User: The target is a VRR-NUC domain-containing protein from Bacillota: MKAPSESAEQIELFRWAGYSRGKYPELELMHHIPNGGKRSEIEAARFKREGVLAGVSDIFLPVARGKYHGLYIEMKAQKGKVSDHQKWWIEEVTKQGYLAEVCYGWEMAKDVIVNYLEVTL
The starting design is a 72-residue minibinder: QYNFALDEEDAKKILEGFKLLKKMDESEDPDDDGLTGEDKKKYEKYLKKFPNNLKFFDESVKEKRKLRRLLR

Predicted structure:
């Protein structure tokens, strides 16, 4: 069996989030930022004029904990690589007071999210 | 310089660091963090190597454990 795709990992994470809203109500705010995907040249030009920005992380949890204003997650499949645009985004939002993590698979992302939500600083 | 995971090998170490943190967080005895000596060494190595990934959560768990000590 092949390792799950990045999309499959992301789907499983949001399935877990759906089941877990009772314990972590804040997960209602977690959402996918649709920065990628297949587009015609006309659609791509329109989205660029509408402000699509290369490198923006796939997942955002806009819930403050401690010194952080929110959590960005860049989801990767098992052997996925972080692009230069993604690295730039992560570095810049970290400067702005966001926590940003690269997660290889949905279980790592879940552990990060749970630990983040349980912070008591 | 941001010391976050850029590859799968580092991400596995960070994940192991989170699992060790969870053991400490789950320990109800404020004088016993629930880690073996080997696990403690491993955790401290990971915390030193990946402070941007782990330090925030380490501080939170240690604060929780401090409160447990004060409230017993």
């Amino acid at each position: 069996m092949k390792a799950p795709s990045e999309s499959a990992e992301q789907i499983e994470l949001f399935r877990w989030a759906g089941y877990s809203r009772g314990k972590y109500p804040e997960l209602e705010l977690m959402h996918h930022i649709p920065n990628g995907g297949k587009r015609s040249e006309i659609e791509a030009a329109r989205f660029k004029r509408e402000g699509v920005l290369a490198g923006v992380s796939d997942i955002f949890l806009p819930v403050a904990r401690g010194k952080y204003h929110g959590l960005y997650i860049e989801m990767k499949a098992q052997k996925g690589k972080v692009s230069d645009h993604q690295k730039w985004w992560i570095e810049e939002v970290t400067k702005q007071g966001y926590l940003a993590e690269v997660c290889y698979g949905w279980e790592m992302a879940k552990d990060v999210i749970v630990n983040y939500l349980e912070v008591t600083l | 310089q941001y010391n976050f995971a850029l590859d799968e090998e580092d991400a596995k170490k960070i994940l192991e660091g989170f699992k060790l943190l969870k053991k400490m967080d789950e320990s109800e005895d404020p004088d016993d963090d629930g880690l073996t000596g080997e696990d403690k060494k491993k955790y401290e190595k990971y915390l030193k190597k990946f402070p941007n990934n782990l330090k925030f959560f380490d501080e939170s768990v240690k604060e929780k454990r401090k409160l447990r000590r004060l409230l017993r």
Where do they meet?

Expert: The binder's opening loop lies along the target helix bearing Lys87, Ile90, Glu91 and Thr94. Binder helix 1 covers target Tyr104, Met108, Asp111, Val112 and Asn115, while helix 3 reaches Tyr68, Leu99, Glu101, Tyr116 and Val119. Every structure here, and every gain, loss or tie, is computed rather than measured.

User: Call the best design so far the reference. Is the F4V/K64T variant predicted to improve on it?

Expert: No, it is a predicted step backward. In the reference, binder Phe4 rests against target Ile90, and Lys64 in helix 3 has no lasting partner. The variant cannot be placed reliably on the target. Valine may be too short to cover Ile90, but the two changes cannot be separated.

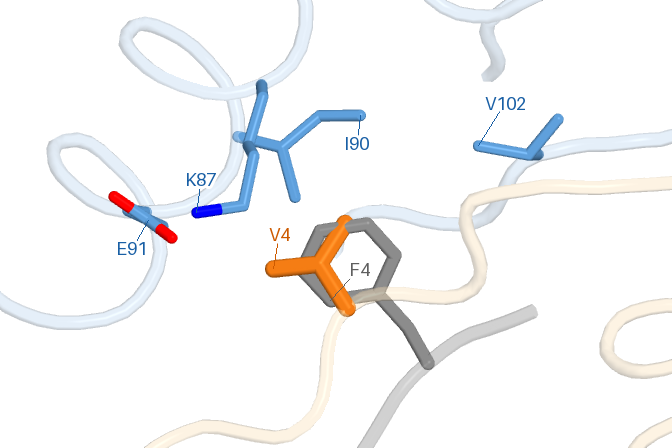
F4V is shown with the old side chain gray, the new one orange, and target Lys87, Ile90, Glu91 and Val102 blue. Throughout, dashed lines are the polar contacts of just the one model drawn; a bond that most other predictions lack is treated as absent in the text.

User: Would D7T hurt the binder's predicted grip?

Expert: No, binding is expected to hold steady. Aspartate and threonine at this loop position both only graze target Tyr104. Binder Leu6 leaves target Lys87, and binder Lys19 loses its salt bridge to target Asp111, at no evident cost. A tie leaves the reference unchanged.

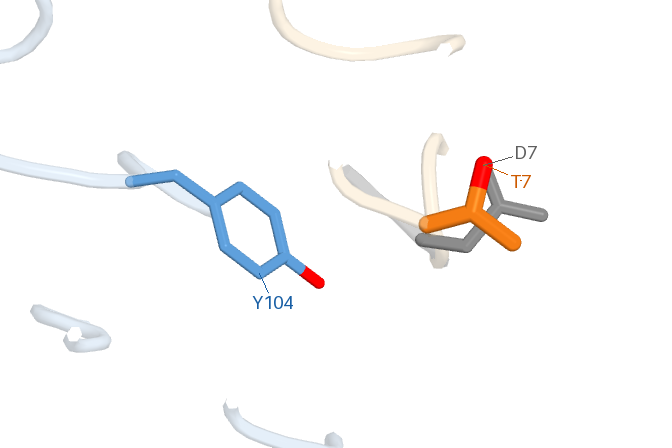
D7T is shown beside target Tyr104.

User: Assess whether Y2F/E59L is likely to gain or lose affinity.

Expert: It is predicted to lose affinity. Binder Tyr2 lies against target Glu91 and Thr94, while Glu59 in helix 3 makes no steady contact. Both changes remove polar groups, but the variant has no dependable binding arrangement to show which matters.

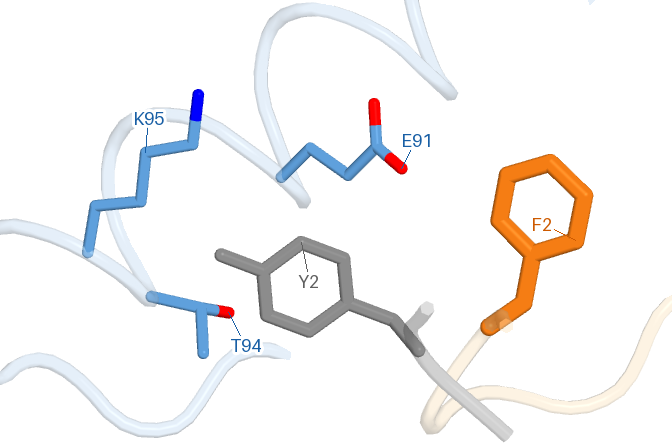
Y2F is shown with target Glu91, Thr94 and Lys95.

User: Is the interaction likely to be reinforced by D7N/S60G?

Expert: No, the predictions leave it as is. Binder Asn7 skims target Tyr104 as aspartate does. In helix 3, Ser60 brushes target Val119 and Leu121, and glycine brushes only Leu121, so there seems little to lose.

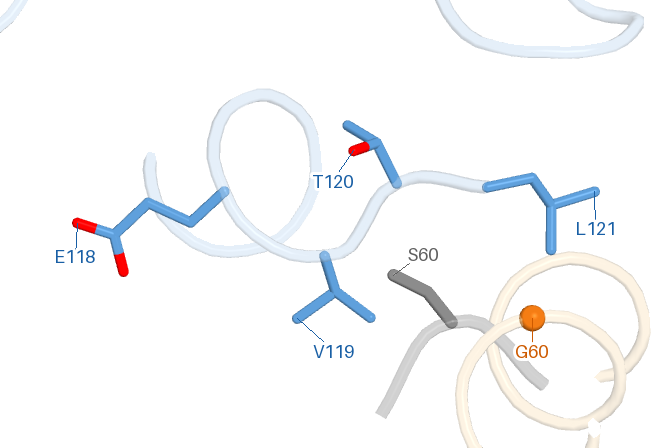
S60G is shown with target Glu118, Val119, Thr120 and Leu121.

User: Would A11S/N53R be expected to bind less well than the reference?

Expert: Yes, less well, by prediction. Binder Ala11 in helix 1 nestles against target Tyr104 and Met108, and Asn53 in helix 3 hydrogen-bonds to target Glu101. The variant's placement is uncertain. A hydroxyl may suit that greasy patch poorly, or arginine may be too long despite its complementary charge.

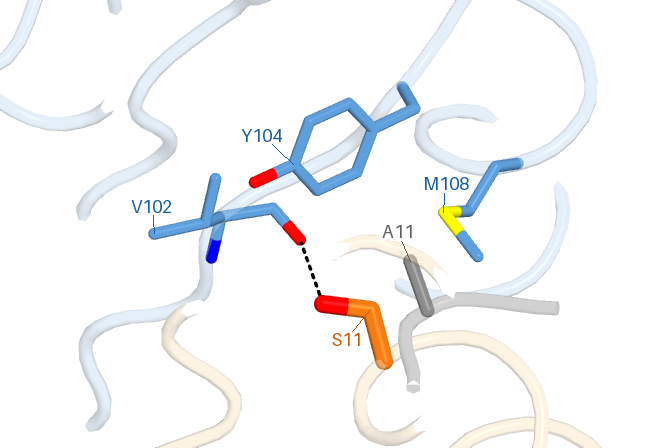
A11S is shown with target Val102, Tyr104 and Met108.

User: Tell me whether E8M gains or loses predicted affinity.

Expert: Neither; computed affinity is about the same. Binder Glu8 in helix 1 leans on target Tyr104, and methionine reaches Gln78 too. Binder Phe4 shifts from target Ile90 to Val82 and Lys87, while Leu6's packing and Lys19's salt bridge disappear. The gains and losses may cancel.

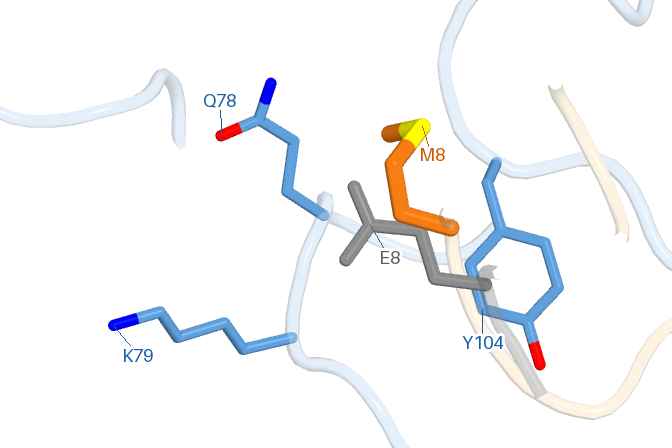
E8M is shown with target Gln78, Lys79 and Tyr104.

User: Is Y2R predicted to be an improvement on the reference?

Expert: No, they are modelled as roughly equal. Binder Tyr2 covers target Glu91 and Thr94, whereas arginine just grazes Thr94 and forms no salt bridge with Glu91. The ring appears dispensable in this design.

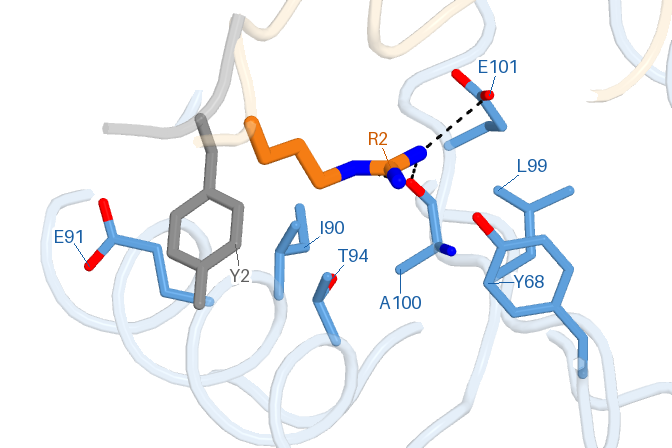
Y2R is shown with target residues including Ile90, Glu91 and Thr94.

User: Would F4L/F56Y weaken the modelled grip?

Expert: No, predicted binding holds steady. Binder Leu4 keeps phenylalanine's contact with target Ile90 and adds Glu91. In helix 3, Phe56 sits against target Gly66 and Tyr68, and tyrosine extends that to Lys67 and Thr120. These conservative changes seem tolerated, but the extra contacts bring no clear benefit.

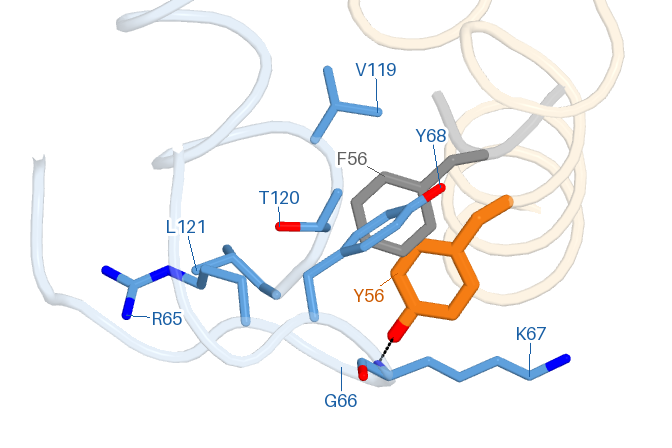
F56Y is shown with target residues including Gly66, Lys67, Tyr68 and Thr120.

User: Assess whether D7E is likely to gain or lose affinity.

Expert: Likely neither; affinity is expected to hold. Binder Glu7 gives up aspartate's faint touch on target Tyr104. Elsewhere, binder Ile14 replaces Ala11 against target Met108, and binder Phe56 trades target Gly66 for Leu99. Position 7 seems to contribute little.

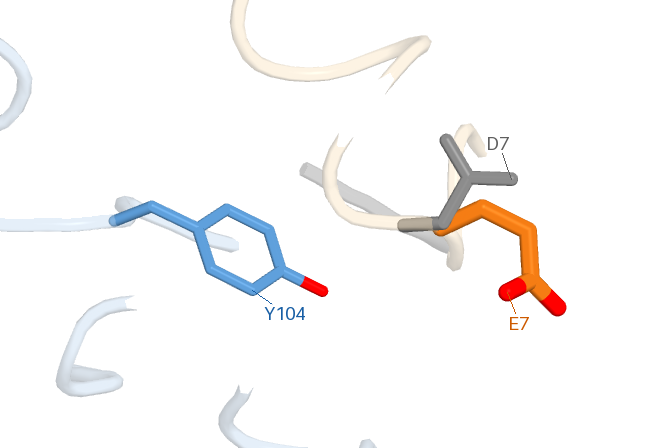
D7E is shown beside target Tyr104.

User: Is K64M likely to reinforce the interaction?

Expert: No, it is predicted to undermine it. Binder Lys64 has no steady target contact in the reference, yet with methionine no convincing complex emerges. The contacts do not explain this. K64T also belongs to a weaker-scoring variant, so the lysine's charge may matter.

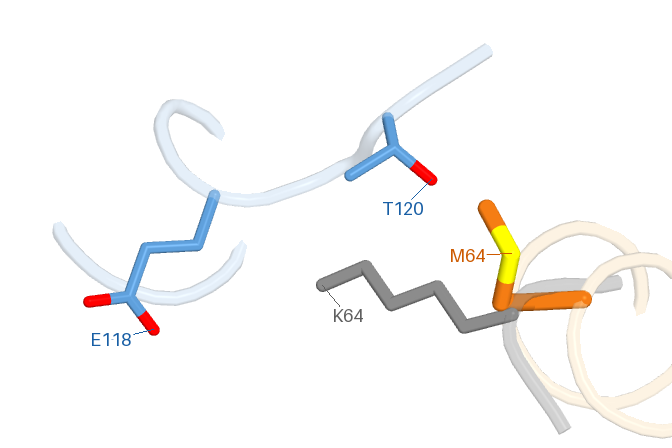
K64M is shown with target Glu118 and Thr120.

User: Would L15R/F18L be expected to bind less well than the reference?

Expert: No, it is predicted to bind far better, and it becomes the reference. In binder helix 1, Leu15 lies against target Met108 and Asp111. Arginine keeps Met108, adds Glu107 and forms a salt bridge with Asp111, which binder Lys19 releases. Leu18 retains phenylalanine's contacts with target Val112 and Asn115 and adds Asp111, while binder Phe4 gains target Lys87 and Val102. Giving Asp111 a polar partner in place of leucine plausibly helps, though neither change is tested alone.

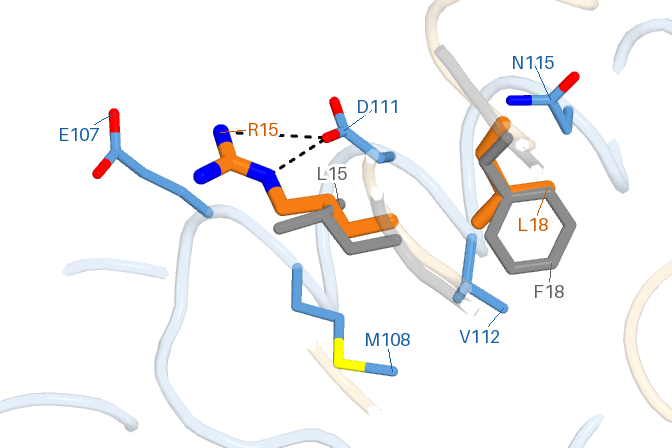
L15R/F18L is shown with target Glu107, Met108, Asp111, Val112 and Asn115.

User: Tell me whether F56M gains or loses predicted affinity.

Expert: It loses a great deal of predicted affinity. In the new reference, binder Phe56 fits among target Arg65, Gly66, Tyr68, Tyr116, Val119 and Leu121. Methionine keeps only Tyr68, Tyr116 and Val119, and binder Ser60 also loses Leu121. A slender, flexible chain probably cannot fill this hollow as a broad ring does.

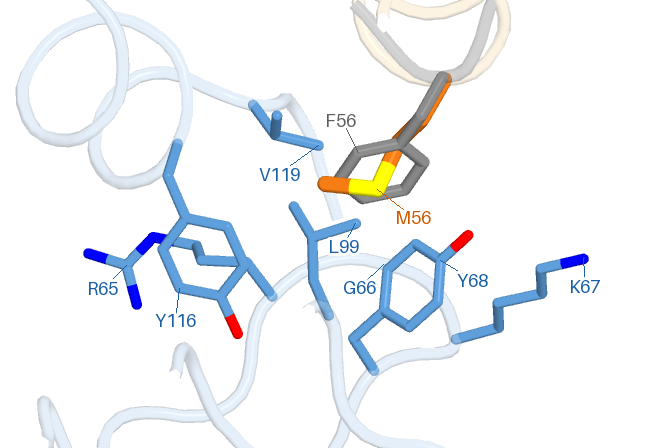
F56M is shown with target residues including Arg65, Gly66, Tyr68, Tyr116 and Val119.

User: Is Y2R/L18M predicted to improve on the reference?

Expert: No, it is computed as a step backward. Binder Tyr2 touches target Glu91, while arginine finds no stable partner. Binder Met18 meets target Asp111, Val112 and Asn115 just as leucine does, and binder Glu8 slips off target Tyr104. The earlier tie for Y2R casts suspicion on methionine, but that tie involves a different reference.

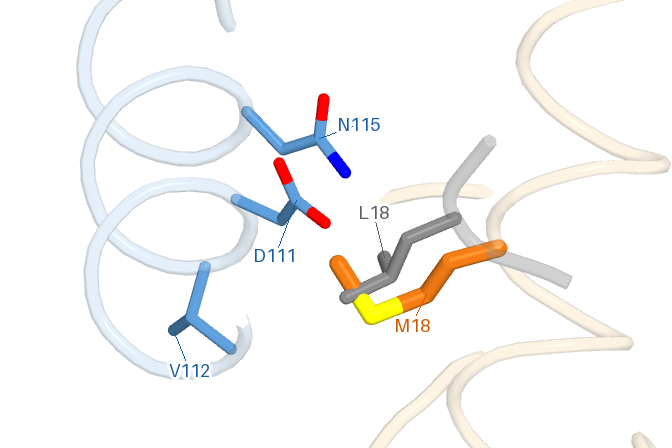
L18M is shown with target Asp111, Val112 and Asn115.

User: Would E8G/S60Y hurt the predicted grip?

Expert: Yes, it is expected to weaken binding. Glycine largely gives up binder Glu8's packing against target Gln78 and Tyr104, and may loosen helix 1. Binder Tyr60 keeps serine's contacts with target Val119, Thr120 and Leu121 and adds hydrogen bonds to the Glu118 backbone and Thr120. However, binder Lys64 loses its hold on those same residues, which it engages in this reference, and Phe56 loses target Leu121. The tyrosine may be displacing its neighbors, though either change could be responsible.

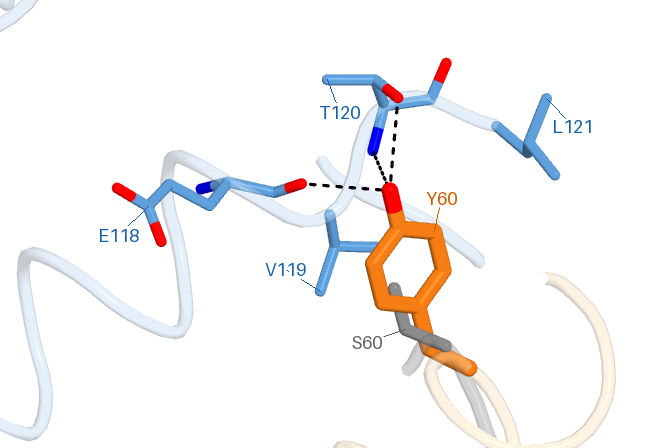
S60Y is shown with target Glu118, Val119, Thr120 and Leu121.

User: Assess whether D7K/R15K is likely to gain or lose affinity.

Expert: A large loss of affinity is predicted. Binder position 7 still only skims target Tyr104. Lys15 stays against target Glu107 and Met108, but its salt bridge goes to Glu107 instead of Asp111. Binder Lys19 takes up Asp111, coming close to the like charge of target Lys110, and binder Glu8 and Phe56 lose target Tyr104 and Arg65, respectively. Since other changes at position 7 are neutral, R15K is the likelier cause, suggesting that positive charge alone is not enough.

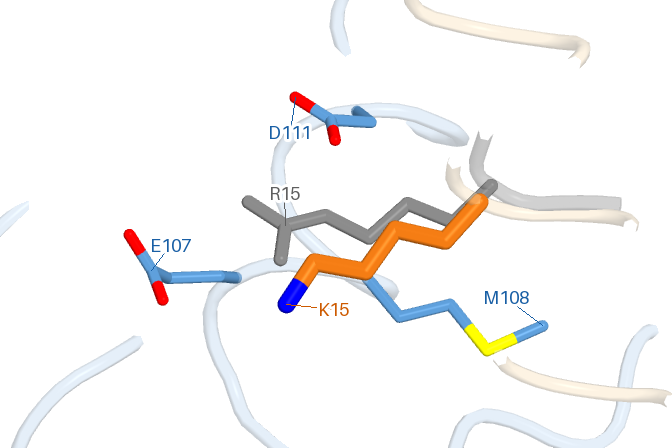
R15K is shown with target Glu107, Met108 and Asp111.

User: Is the interaction likely to be reinforced by R15Y/E38K?

Expert: Yes, it is predicted to be reinforced, and this variant becomes the reference. Binder Tyr15 replaces arginine's salt bridge with hydrogen bonds to target Asp111 and the Glu107 backbone, and lies against Met108 and Asp111. Binder Phe4 moves from target Lys87 and Val102 to Thr94, and Leu6 regains Lys87. Position 38 in binder helix 2 has no steady contact before or after. Tyrosine's mix of packing and hydrogen bonding probably explains the gain, though the charge reversal could contribute.

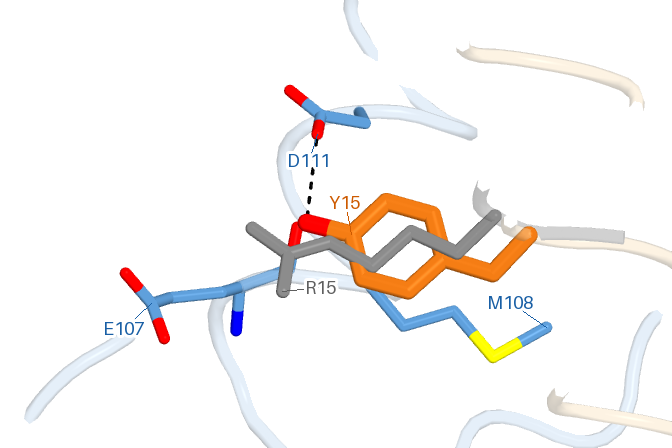
R15Y is shown with target Glu107, Met108 and Asp111.

User: Would L6Y be expected to bind less well than the reference?

Expert: No, it is predicted to bind better, and the change is kept. In the binder's opening loop, Leu6 touches target Lys87, and its backbone hydrogen-bonds to Tyr104. Tyrosine preserves both, spreads onto target Val82, Ile90 and Glu91, and hydrogen-bonds to Glu91. A ring with a polar tip seems well suited to this greasy patch edged with charges.

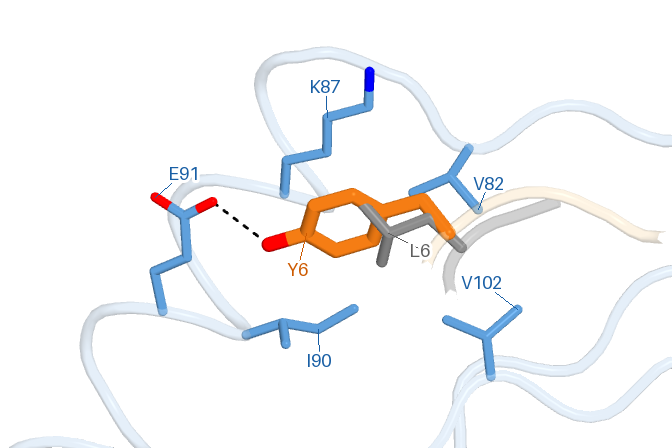
L6Y is shown with target Val82, Lys87, Ile90, Glu91 and Val102.

User: Which design is best overall?

Expert: The one carrying L6Y/L15Y/F18L/E38K, which has a confidently modelled interface and is predicted to bind far better than the start: QYNFAYDEEDAKKIYEGLKLLKKMDESEDPDDDGLTGKDKKKYEKYLKKFPNNLKFFDESVKEKRKLRRLLR

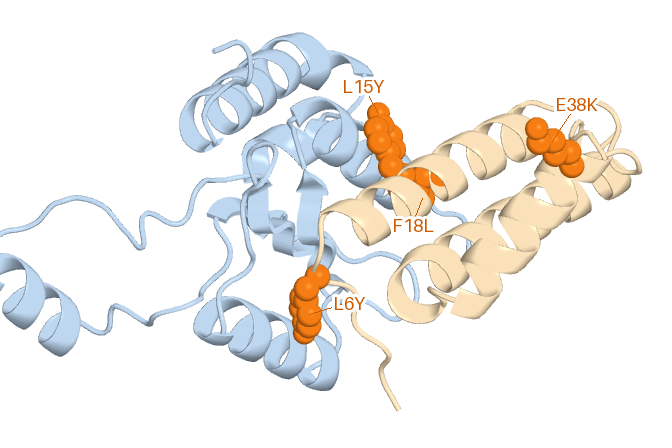
The final complex is shown with the target pale blue, the binder pale orange and the side chains that differ from the start as orange spheres.

User: What does this target want from a binder?

Expert: The predictions favor side chains that both pack and make polar bonds at binder positions 6 and 15: Tyr6 against target Ile90 and Glu91, and Tyr15 against Met108 and Asp111. Arginine also serves at 15, apparently because it too bonds to Asp111. Binder position 56 favors an aromatic ring beside target Tyr68, and leucine at 18 accompanies the best designs.

Around these, the favored binder keeps a sizeable hydrophobic residue at 4, Glu8 and a small Ala11 against target Tyr104, Asn53 bonded to target Glu101, Phe57 against target Leu99 and Tyr116, and Lys64 at the target's Glu118 backbone. Binder position 7 offers little.

The predictions argue against methionine at binder positions 56 and 64. Less certainly, since the changes come in pairs, they disfavor lysine at 15, methionine at 18, glycine at 8 and bulk at 60, where new contacts seem to come at the expense of existing ones.